Side-chain recognition between a nanobody and a Pandoraea MmcQ/YjbR protein

The target, an MmcQ/YjbR family DNA-binding protein from Pandoraea, posed the problem of recognizing a polar surface made largely of loops. Carboxylates and exposed peptide groups lay among a histidine, glycines and a few aliphatic side chains, and a binder had to cover them while replacing the hydrogen bonds they would otherwise make with water. All structures and binding outcomes described here were computed, and none was measured.

Target sequence: MPSTISNSLLWIFEPLENDETFIPRKMFGADVAYVHGEQCLAVIDRDAPWDGLLVCTSREHHASLMGEMPVLRPHPVLGKWLYLPQSEAEFESVARHLTARVLAGDPRIGVEPKPRKPRKPRQPGK

Starting nanobody: DVQLQASGGGSVQAGGSLRLSCVASQNVSSLSATGWYRQVPGSQRERVALIANGEKTLAGSVEGRFTISRDNAKNSIYLQMNNLKPEDSAVYYCRAFKGTLYWGQGTQVTVSS

Structure prediction before any mutation:
Amino acid sequence: MPSTISNSLLWIFEPLENDETFIPRKMFGADVAYVHGEQCLAVIDRDAPWDGLLVCTSREHHASLMGEMPVLRPHPVLGKWLYLPQSEAEFESVARHLTARVLAGDPRIGVEPKPRKPRKPRQPGK
Amino acid sequence: DVQLQASGGGSVQAGGSLRLSCVASQNVSSLSATGWYRQVPGSQRERVALIANGEKTLAGSVEGRFTISRDNAKNSIYLQMNNLKPEDSAVYYCRAFKGTLYWGQGTQVTVSS
């Protein structure tokens, strides 16, 4: 069997697996959670600042989310999103809180997915 | 497949009210993540209200003014919009999940000052 390196942070998504709207997707070495039709969280297990949990959000929600969870900070590269480094002592508890907020439909978490492709005629059949 | 038909849009003065309705082709009790979204031309679509996992949530910009509800007997999802403001002007879409996402046709809401 070829060796497979999995994302060690996928356990964060386990509470989401009970929601029928949960769709996991892989993107550029990250695992991304879509819930309720929106891109909500990403987990990455690389080197800082790509080691931890990304909260998919917009800048208007930063103050509210960081006030509630002070260990969150804007991601240094993807600045519209918030970042929870794996090195934080509160990592697991804040990650579980975030998944609970996502399941509840917290309007501060989740971004509309980008359009998949330009419009073109839909072929019938598969 | 699920068809959703949205209605109830129109023109209203600031401070007025409108009620949007979304009738589903299947029992709404079999649908999940039911909600309302809105879009202004040139902007991304945004969530306005959602019913998911027994919770009702509203965008901060409409909290206290809008109410989302579901009526299983009428097979409908409603958005009650009170104290409307010009910035609420948009095309409103209802949406539901059953295996995949289904979107209703948009209904235009126009709020004049």

Numbering runs sequentially along each chain rather than by an antibody scheme. Every substitution was in the binder, and each variant was compared with the template, the best design up to that point.

1. In the event of Arg95Asn, affinity for the target was predicted to fall steeply. Arg95, in CDR3, had donated a hydrogen bond to the backbone of target His36, and without it no reliable complex emerged. Asparagine is also a donor, but it is neutral and probably too short to span the gap. The starting design remained the template.

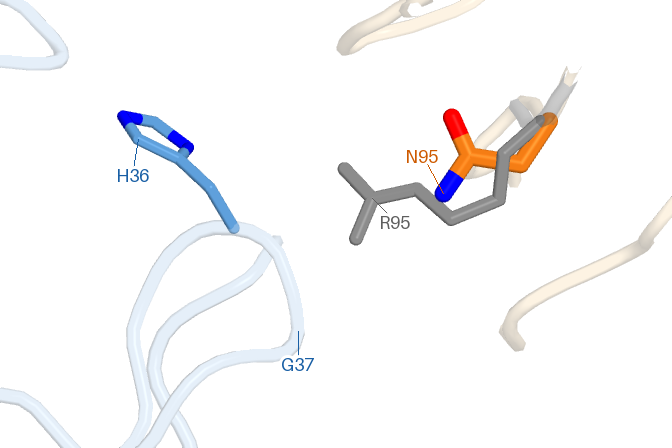
Arg95Asn overlaid on the template's pose near target His36 and Gly37, with the old side chain gray, the new one orange and target residues blue. The close-ups each come from a single predicted structure, whose polar contacts are dashed; the text counts only contacts that most of the models share.

2. With Ser32His and Phe97Thr, predicted binding came out far weaker than for the template. Ser32 in CDR1 had hydrogen-bonded to target Glu20, while Phe97 in CDR3 lay against target Glu20 and Thr21. The variant found no dependable placement. Crowding by the imidazole or loss of the phenyl surface could each have been responsible, and neither change was kept.

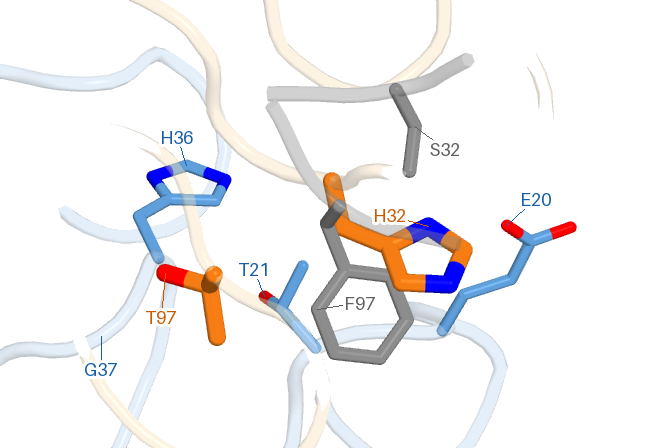
Ser32His and Phe97Thr with target Glu20, Thr21, His36 and Gly37.

3. When Glu55Arg was made in CDR2, modelled binding dropped sharply. Arginine rested against target Ala104, as glutamate had, but the binder shifted on the target. A positive charge might seem suited to an acidic site, yet it found no carboxylate partner here. The contacts did not explain the size of the loss, and Glu55 stayed.

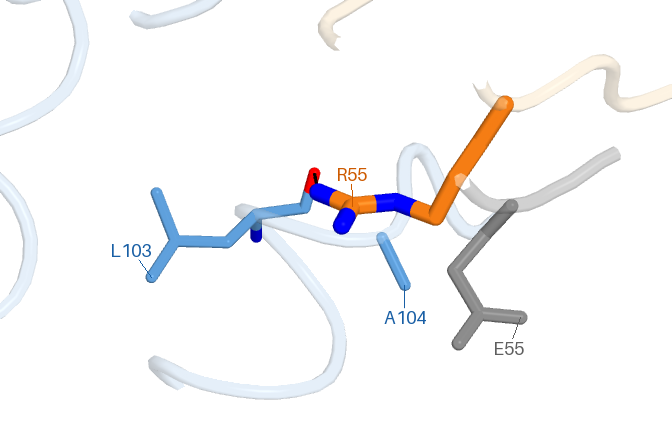
Glu55Arg beside target Leu103 and Ala104.

4. Given Leu50Asp and Phe97Leu, affinity was expected to decrease greatly. Leu50 in CDR2 had covered target His36, and Phe97 had met target Glu20 and Thr21, but the variant could not be positioned with any certainty. Burying a carboxylate in place of leucine may have been costly, although the simultaneous loss of the aromatic ring prevented assigning the cause. Both were discarded.

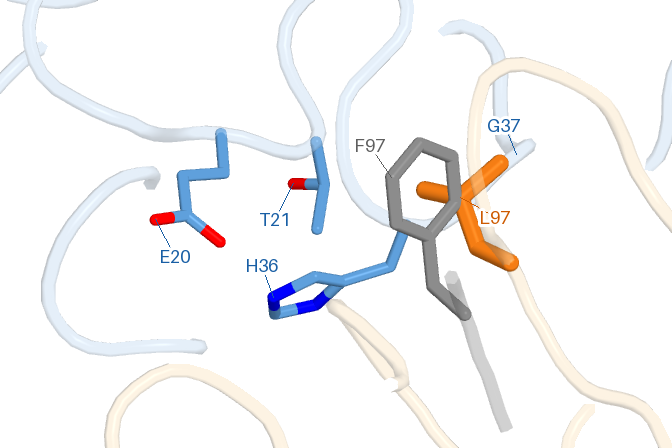
Phe97Leu with target Glu20, Thr21, His36 and Gly37.

5. With Phe97Trp, computed binding came out stronger than for the template. The indole kept the contacts with target Glu20 and Thr21 and extended to Ile23 and Gly37, suggesting that a broader ring covered this patch more fully. The binder also shifted: its Tyr37 gained a hydrogen bond to target Glu38 and its Arg47 met target Pro107, while its Ser32 lay less closely against target Glu20. This variant became the template.

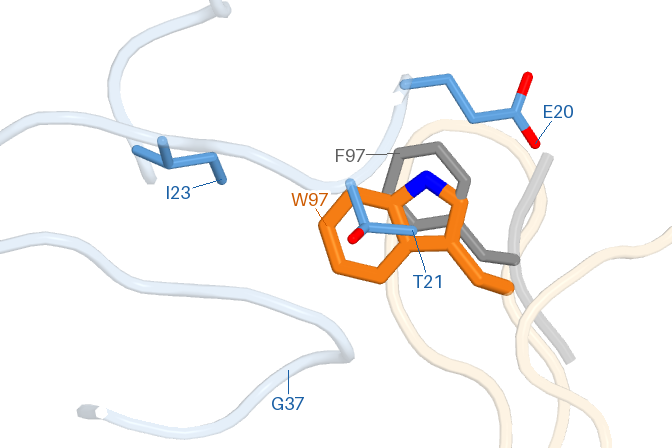
Phe97Trp with target Glu20, Thr21, Ile23 and Gly37.

6. When Ser32Leu and Ala52Tyr were introduced, predicted binding went up. Leu32 traded serine's hydrogen bond to target Glu20 for close contact with Glu20 and Thr21. In CDR2, where alanine had reached only target His36, Tyr52 lay against Asp19, His36, Leu103 and Gly105 and hydrogen-bonded to Asp19. The added coverage apparently outweighed losses elsewhere, including a salt bridge between binder Arg45 and target Glu112. Both substitutions were carried forward, their separate shares unknown.

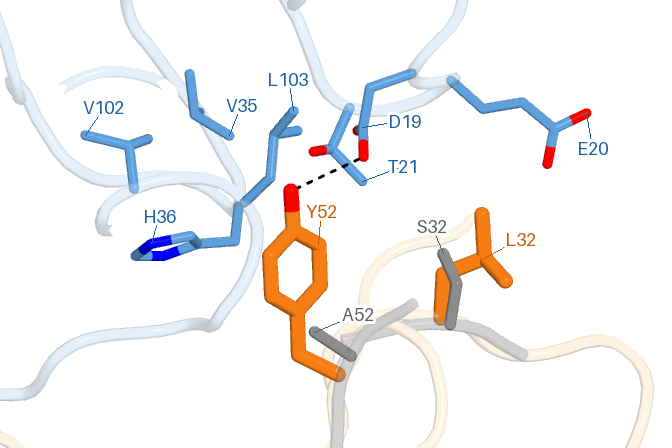
Ala52Tyr and Ser32Leu among target Asp19, Glu20, Thr21, Val35, His36, Val102 and Leu103.

7. In the event of Ala33Gln and Trp97Tyr, a large decrease in affinity was predicted. Ala33 in CDR1 had touched target His36, and Trp97 had covered target Thr21, Ile23 and Gly37. No credible arrangement was obtained for the variant. Glutamine may have overfilled the space occupied by a methyl group, or the tyrosine hydroxyl may have lacked a partner. The template was unchanged.

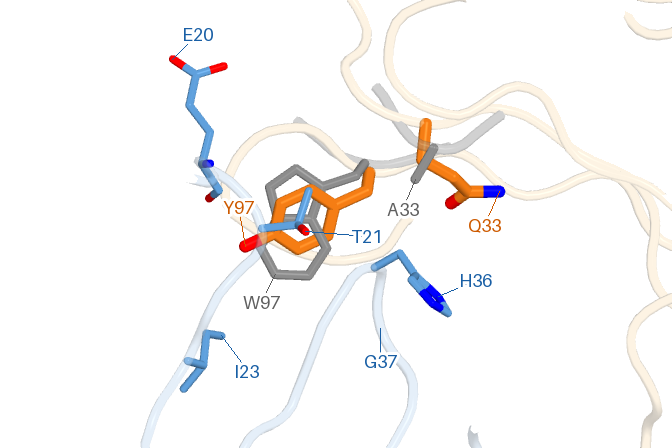
Trp97Tyr and Ala33Gln overlaid on the template's pose, with target Glu20, Thr21, Ile23, His36 and Gly37.

8. With Trp97Phe and Thr100Gln, modelled binding came out about equal to that of the template. Phenylalanine retained target Thr21 and Ile23 but no longer reached Gly37, and neither residue at CDR3 position 100 engaged the target consistently. With Leu32 and Tyr52 present, the larger indole therefore seemed dispensable. The template nevertheless kept Trp97 and Thr100.

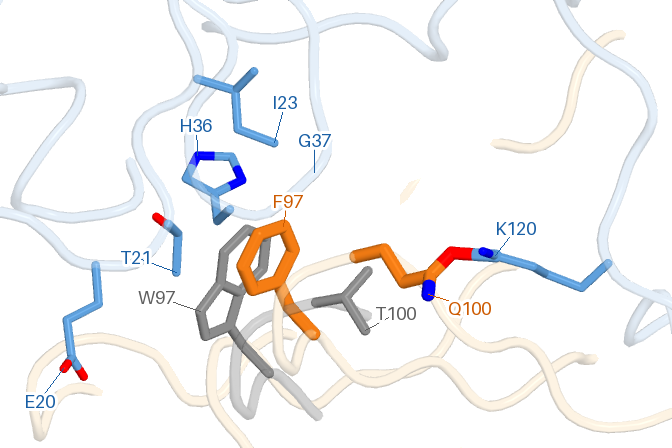
Trp97Phe and Thr100Gln with target Glu20, Thr21, Ile23, His36, Gly37 and Lys120.

9. When Tyr52Thr was combined with Trp97Phe, computed binding fell a long way. Threonine touched only target His36, giving up the hydrogen bond to Asp19 and the contacts with Leu103 and Gly105. Binder Arg47 and Asn53 also lost hydrogen bonds to the backbone of target Ile109 and Leu103, respectively. Since Phe97 met the same residues as in variant 8, removal of the tyrosine was the likelier cause. The pair was not adopted.

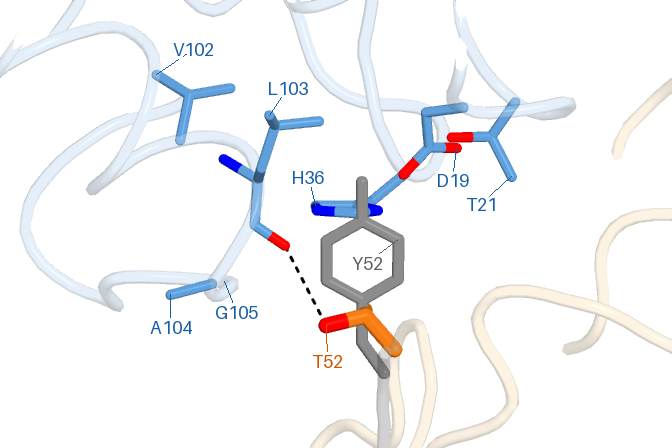
Tyr52Thr with target Asp19, Thr21, His36, Val102, Leu103, Ala104 and Gly105.

10. Following Leu101His, affinity was expected to be much lower. Leu101 in CDR3 had rested on target Gly37, and the histidine variant yielded no trustworthy complex. Glycine allows a close approach to the main chain, and a rigid, polar imidazole presumably fitted there less well than an aliphatic group. Leucine was retained.

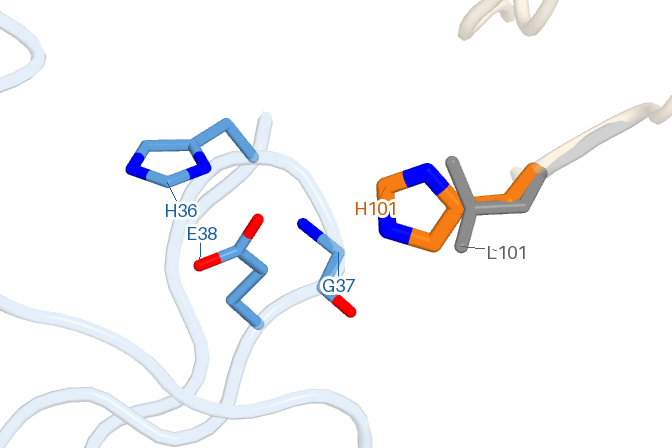
Leu101His overlaid on the template's pose beside target His36, Gly37 and Glu38.

11. With Arg95Gln and Trp97Tyr, predicted binding came out far below that of the template. The substitutions removed the guanidinium that bonded to the backbone of target His36 and the indole that covered target Thr21, Ile23 and Gly37, and the binding geometry became uncertain. The result agreed with variant 1 in suggesting that an amide could not replace Arg95, though Tyr97 may have contributed. Neither was kept.

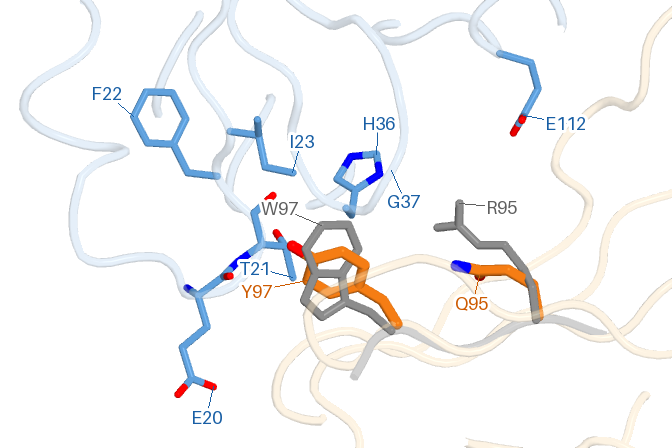
Trp97Tyr and Arg95Gln overlaid on the template's pose, with target Glu20, Thr21, Phe22, Ile23, His36, Gly37 and Glu112.

12. When Glu55Gln and Trp97Asp were made, modelled binding declined severely. No well-defined complex remained. Glu55 had only grazed target Ala104, whereas aspartate at position 97 removed a broad ring and would have brought negative charge near target Glu20. That made Asp97 the more plausible cause, although position 55 had proved sensitive in variant 3. The template stood.

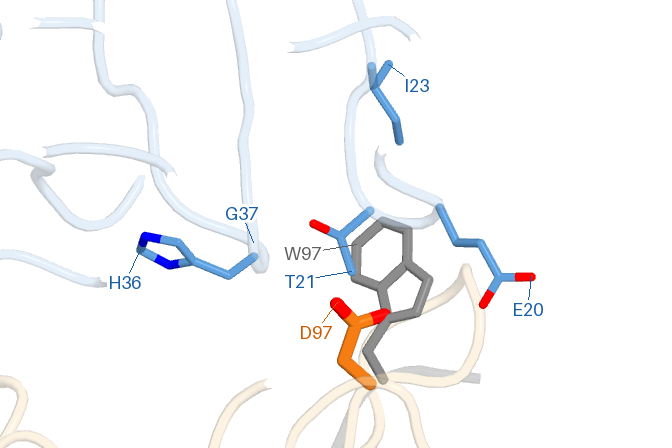
Trp97Asp overlaid on the template's pose, with target Glu20, Thr21, Ile23, His36 and Gly37.

13. In the event of Ser30Thr and Trp97Phe, affinity was predicted to stay roughly level. Position 30 in CDR1 had no persistent target contact with either side chain, and phenylalanine reached target Thr21, Ile23 and Gly37 just as tryptophan had. The two rings again appeared interchangeable in this setting, and the template was left as it was.

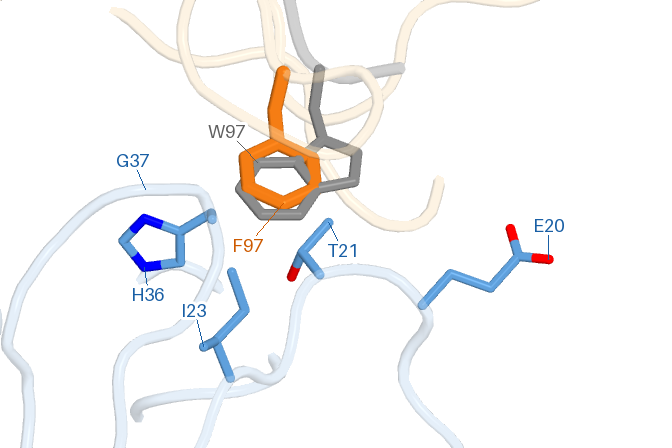
Trp97Phe with target Glu20, Thr21, Ile23, His36 and Gly37.

14. With Leu32His and Trp97Tyr, computed binding came out much weaker. His32 kept target Glu20 but lost Thr21, and Tyr97 kept target Thr21 but lost Ile23 and Gly37. Both side chains were more polar than their predecessors and may have been harder to bury. Every variant bearing Tyr97 had fared badly, but always alongside another substitution, so its own effect remained unresolved. Both changes were dropped.

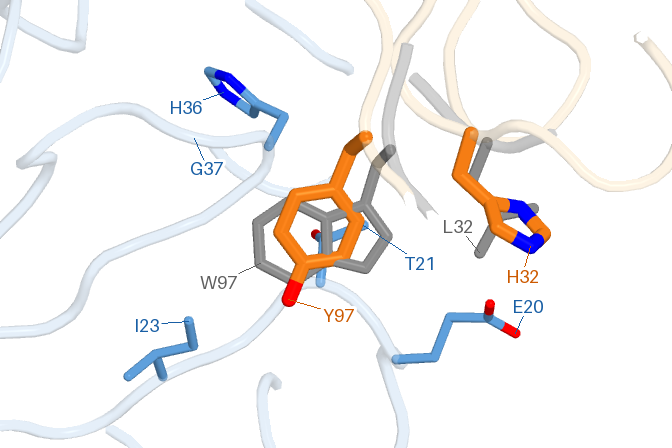
Trp97Tyr and Leu32His with target Glu20, Thr21, Ile23, His36 and Gly37.

15. When Leu50Ser and Ala59Thr were placed in CDR2, predicted binding went down steeply. Leu50 had lain against target His36, while Ala59 had merely brushed target Pro107, and the variant could not be placed convincingly. As in variant 4, a polar replacement probably deprived the histidine of nonpolar cover, though neither variant changed position 50 alone. The template was retained.

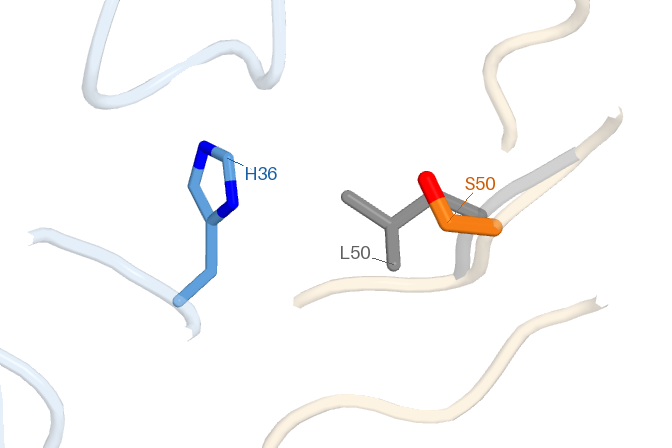
Leu50Ser overlaid on the template's pose beside target His36.

16. Given Trp97Phe and Leu101Val, affinity was expected to increase. Valine preserved the contact with target Gly37, and Phe97 added His36 to target Thr21, Ile23 and Gly37. Binder Tyr37 gained a hydrogen bond to target Glu112, while binder Ala33 lost touch with target His36. Phe97 had brought no gain in variants 8 and 13, so the shorter valine may have let CDR3 settle more closely, perhaps only in concert with the smaller ring. This variant became the template.

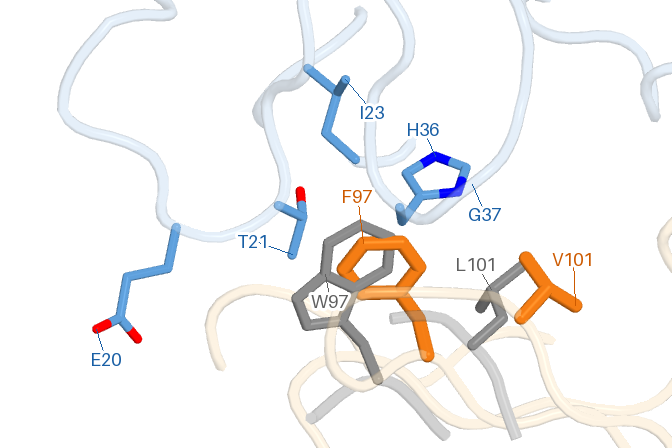
Trp97Phe and Leu101Val with target Glu20, Thr21, Ile23, His36 and Gly37.

17. With Tyr52Thr and Thr57Ala, modelled binding came out weaker than for the template. Thr52 hydrogen-bonded to target His36 but relinquished tyrosine's contacts with Asp19, Thr21, Val35, Leu103 and Gly105. Ala57, also in CDR2, touched target Gly105 but lacked the hydroxyl that could bond to its backbone. Binder Tyr37 and Arg47 lost hydrogen bonds to target Glu112 and Ile109, respectively. The few new contacts apparently did not compensate, and the pair was set aside.

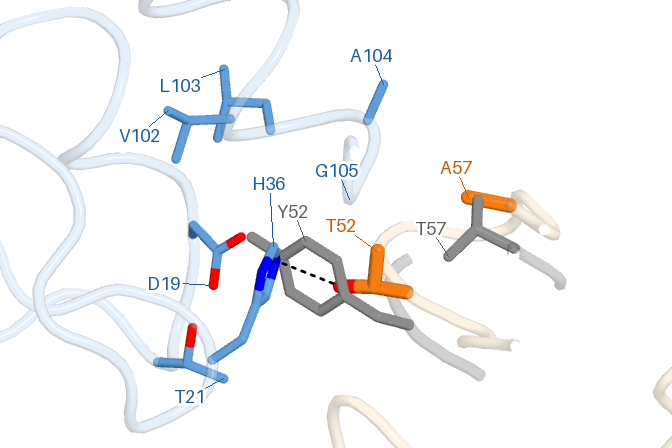
Tyr52Thr and Thr57Ala with target Asp19, Thr21, His36, Val102, Leu103, Ala104 and Gly105.

18. When Leu32Pro and Asn53Met were introduced, computed binding fell markedly. Proline retained target Glu20 but lost Thr21, and may have constrained CDR1. Asn53 in CDR2 had hydrogen-bonded to target Asp19 and the backbone of Leu103, whereas methionine, which has no side-chain donor, only skimmed target Glu20. Either change could have accounted for the decline, and neither was kept.

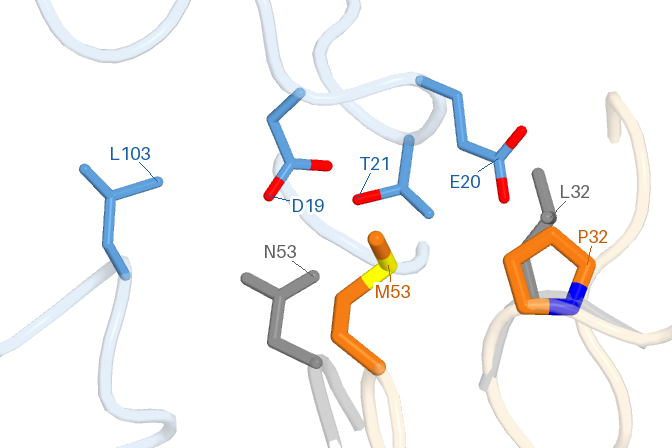
Leu32Pro and Asn53Met with target Asp19, Glu20, Thr21 and Leu103.

The best design overall was variant 16, which had a confidently modelled interface and was predicted to bind far more strongly than the starting nanobody. It differed from the start by Ser32Leu, Ala52Tyr and Leu101Val, position 97 having returned to phenylalanine.

Final nanobody: DVQLQASGGGSVQAGGSLRLSCVASQNVSSLLATGWYRQVPGSQRERVALIYNGEKTLAGSVEGRFTISRDNAKNSIYLQMNNLKPEDSAVYYCRAFKGTVYWGQGTQVTVSS

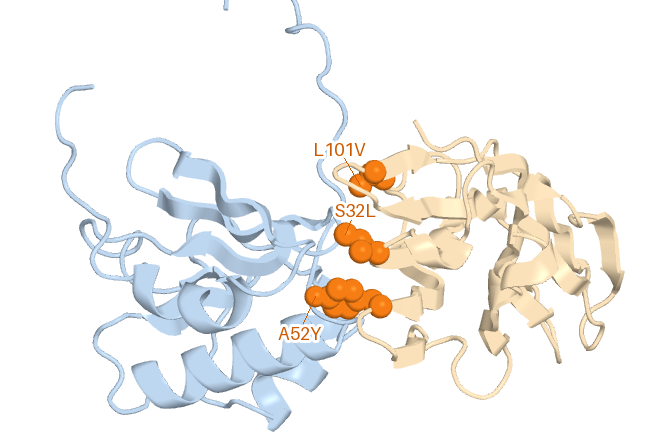
The final complex, with the target pale blue, the binder pale orange and side chains that differ from the start as orange spheres.

The predictions favored close nonpolar cover over the target segments from Glu20 to Ile23 and from Val35 to Gly37. In the binder this meant leucine at 32 and 50, phenylalanine or tryptophan at 97, and a compact aliphatic residue at 101, best seen as valine paired with Phe97. Tyrosine suited position 52, apparently because it could both spread across His36 and its neighbors on the target and hydrogen-bond to target Asp19.

Around this core, the favored design supplied polar partners of suitable reach. Binder Arg95 bonded to the backbone of target His36 and paired with Glu112, while framework Arg47 paired with target Glu38 and bonded to the backbone of Gly105, Asp106 and Ile109. Binder Tyr37 served target Glu38 and Glu112, Asn53 served target Asp19 and Leu103, and Thr57 served target Gly105. One possible repulsion remained untested, between binder Glu46 and target Glu60.

Binder positions 30 and 100 appeared tolerant of conservative change. The predictions weighed against shortening Arg95 or placing arginine at 55 or histidine at 101. On the less direct evidence of paired substitutions, they also disfavored shrinking Tyr52, enlarging Ala33, removing the donors at 53 and 57, putting histidine or proline at 32, and introducing polar or acidic side chains at 50 or 97.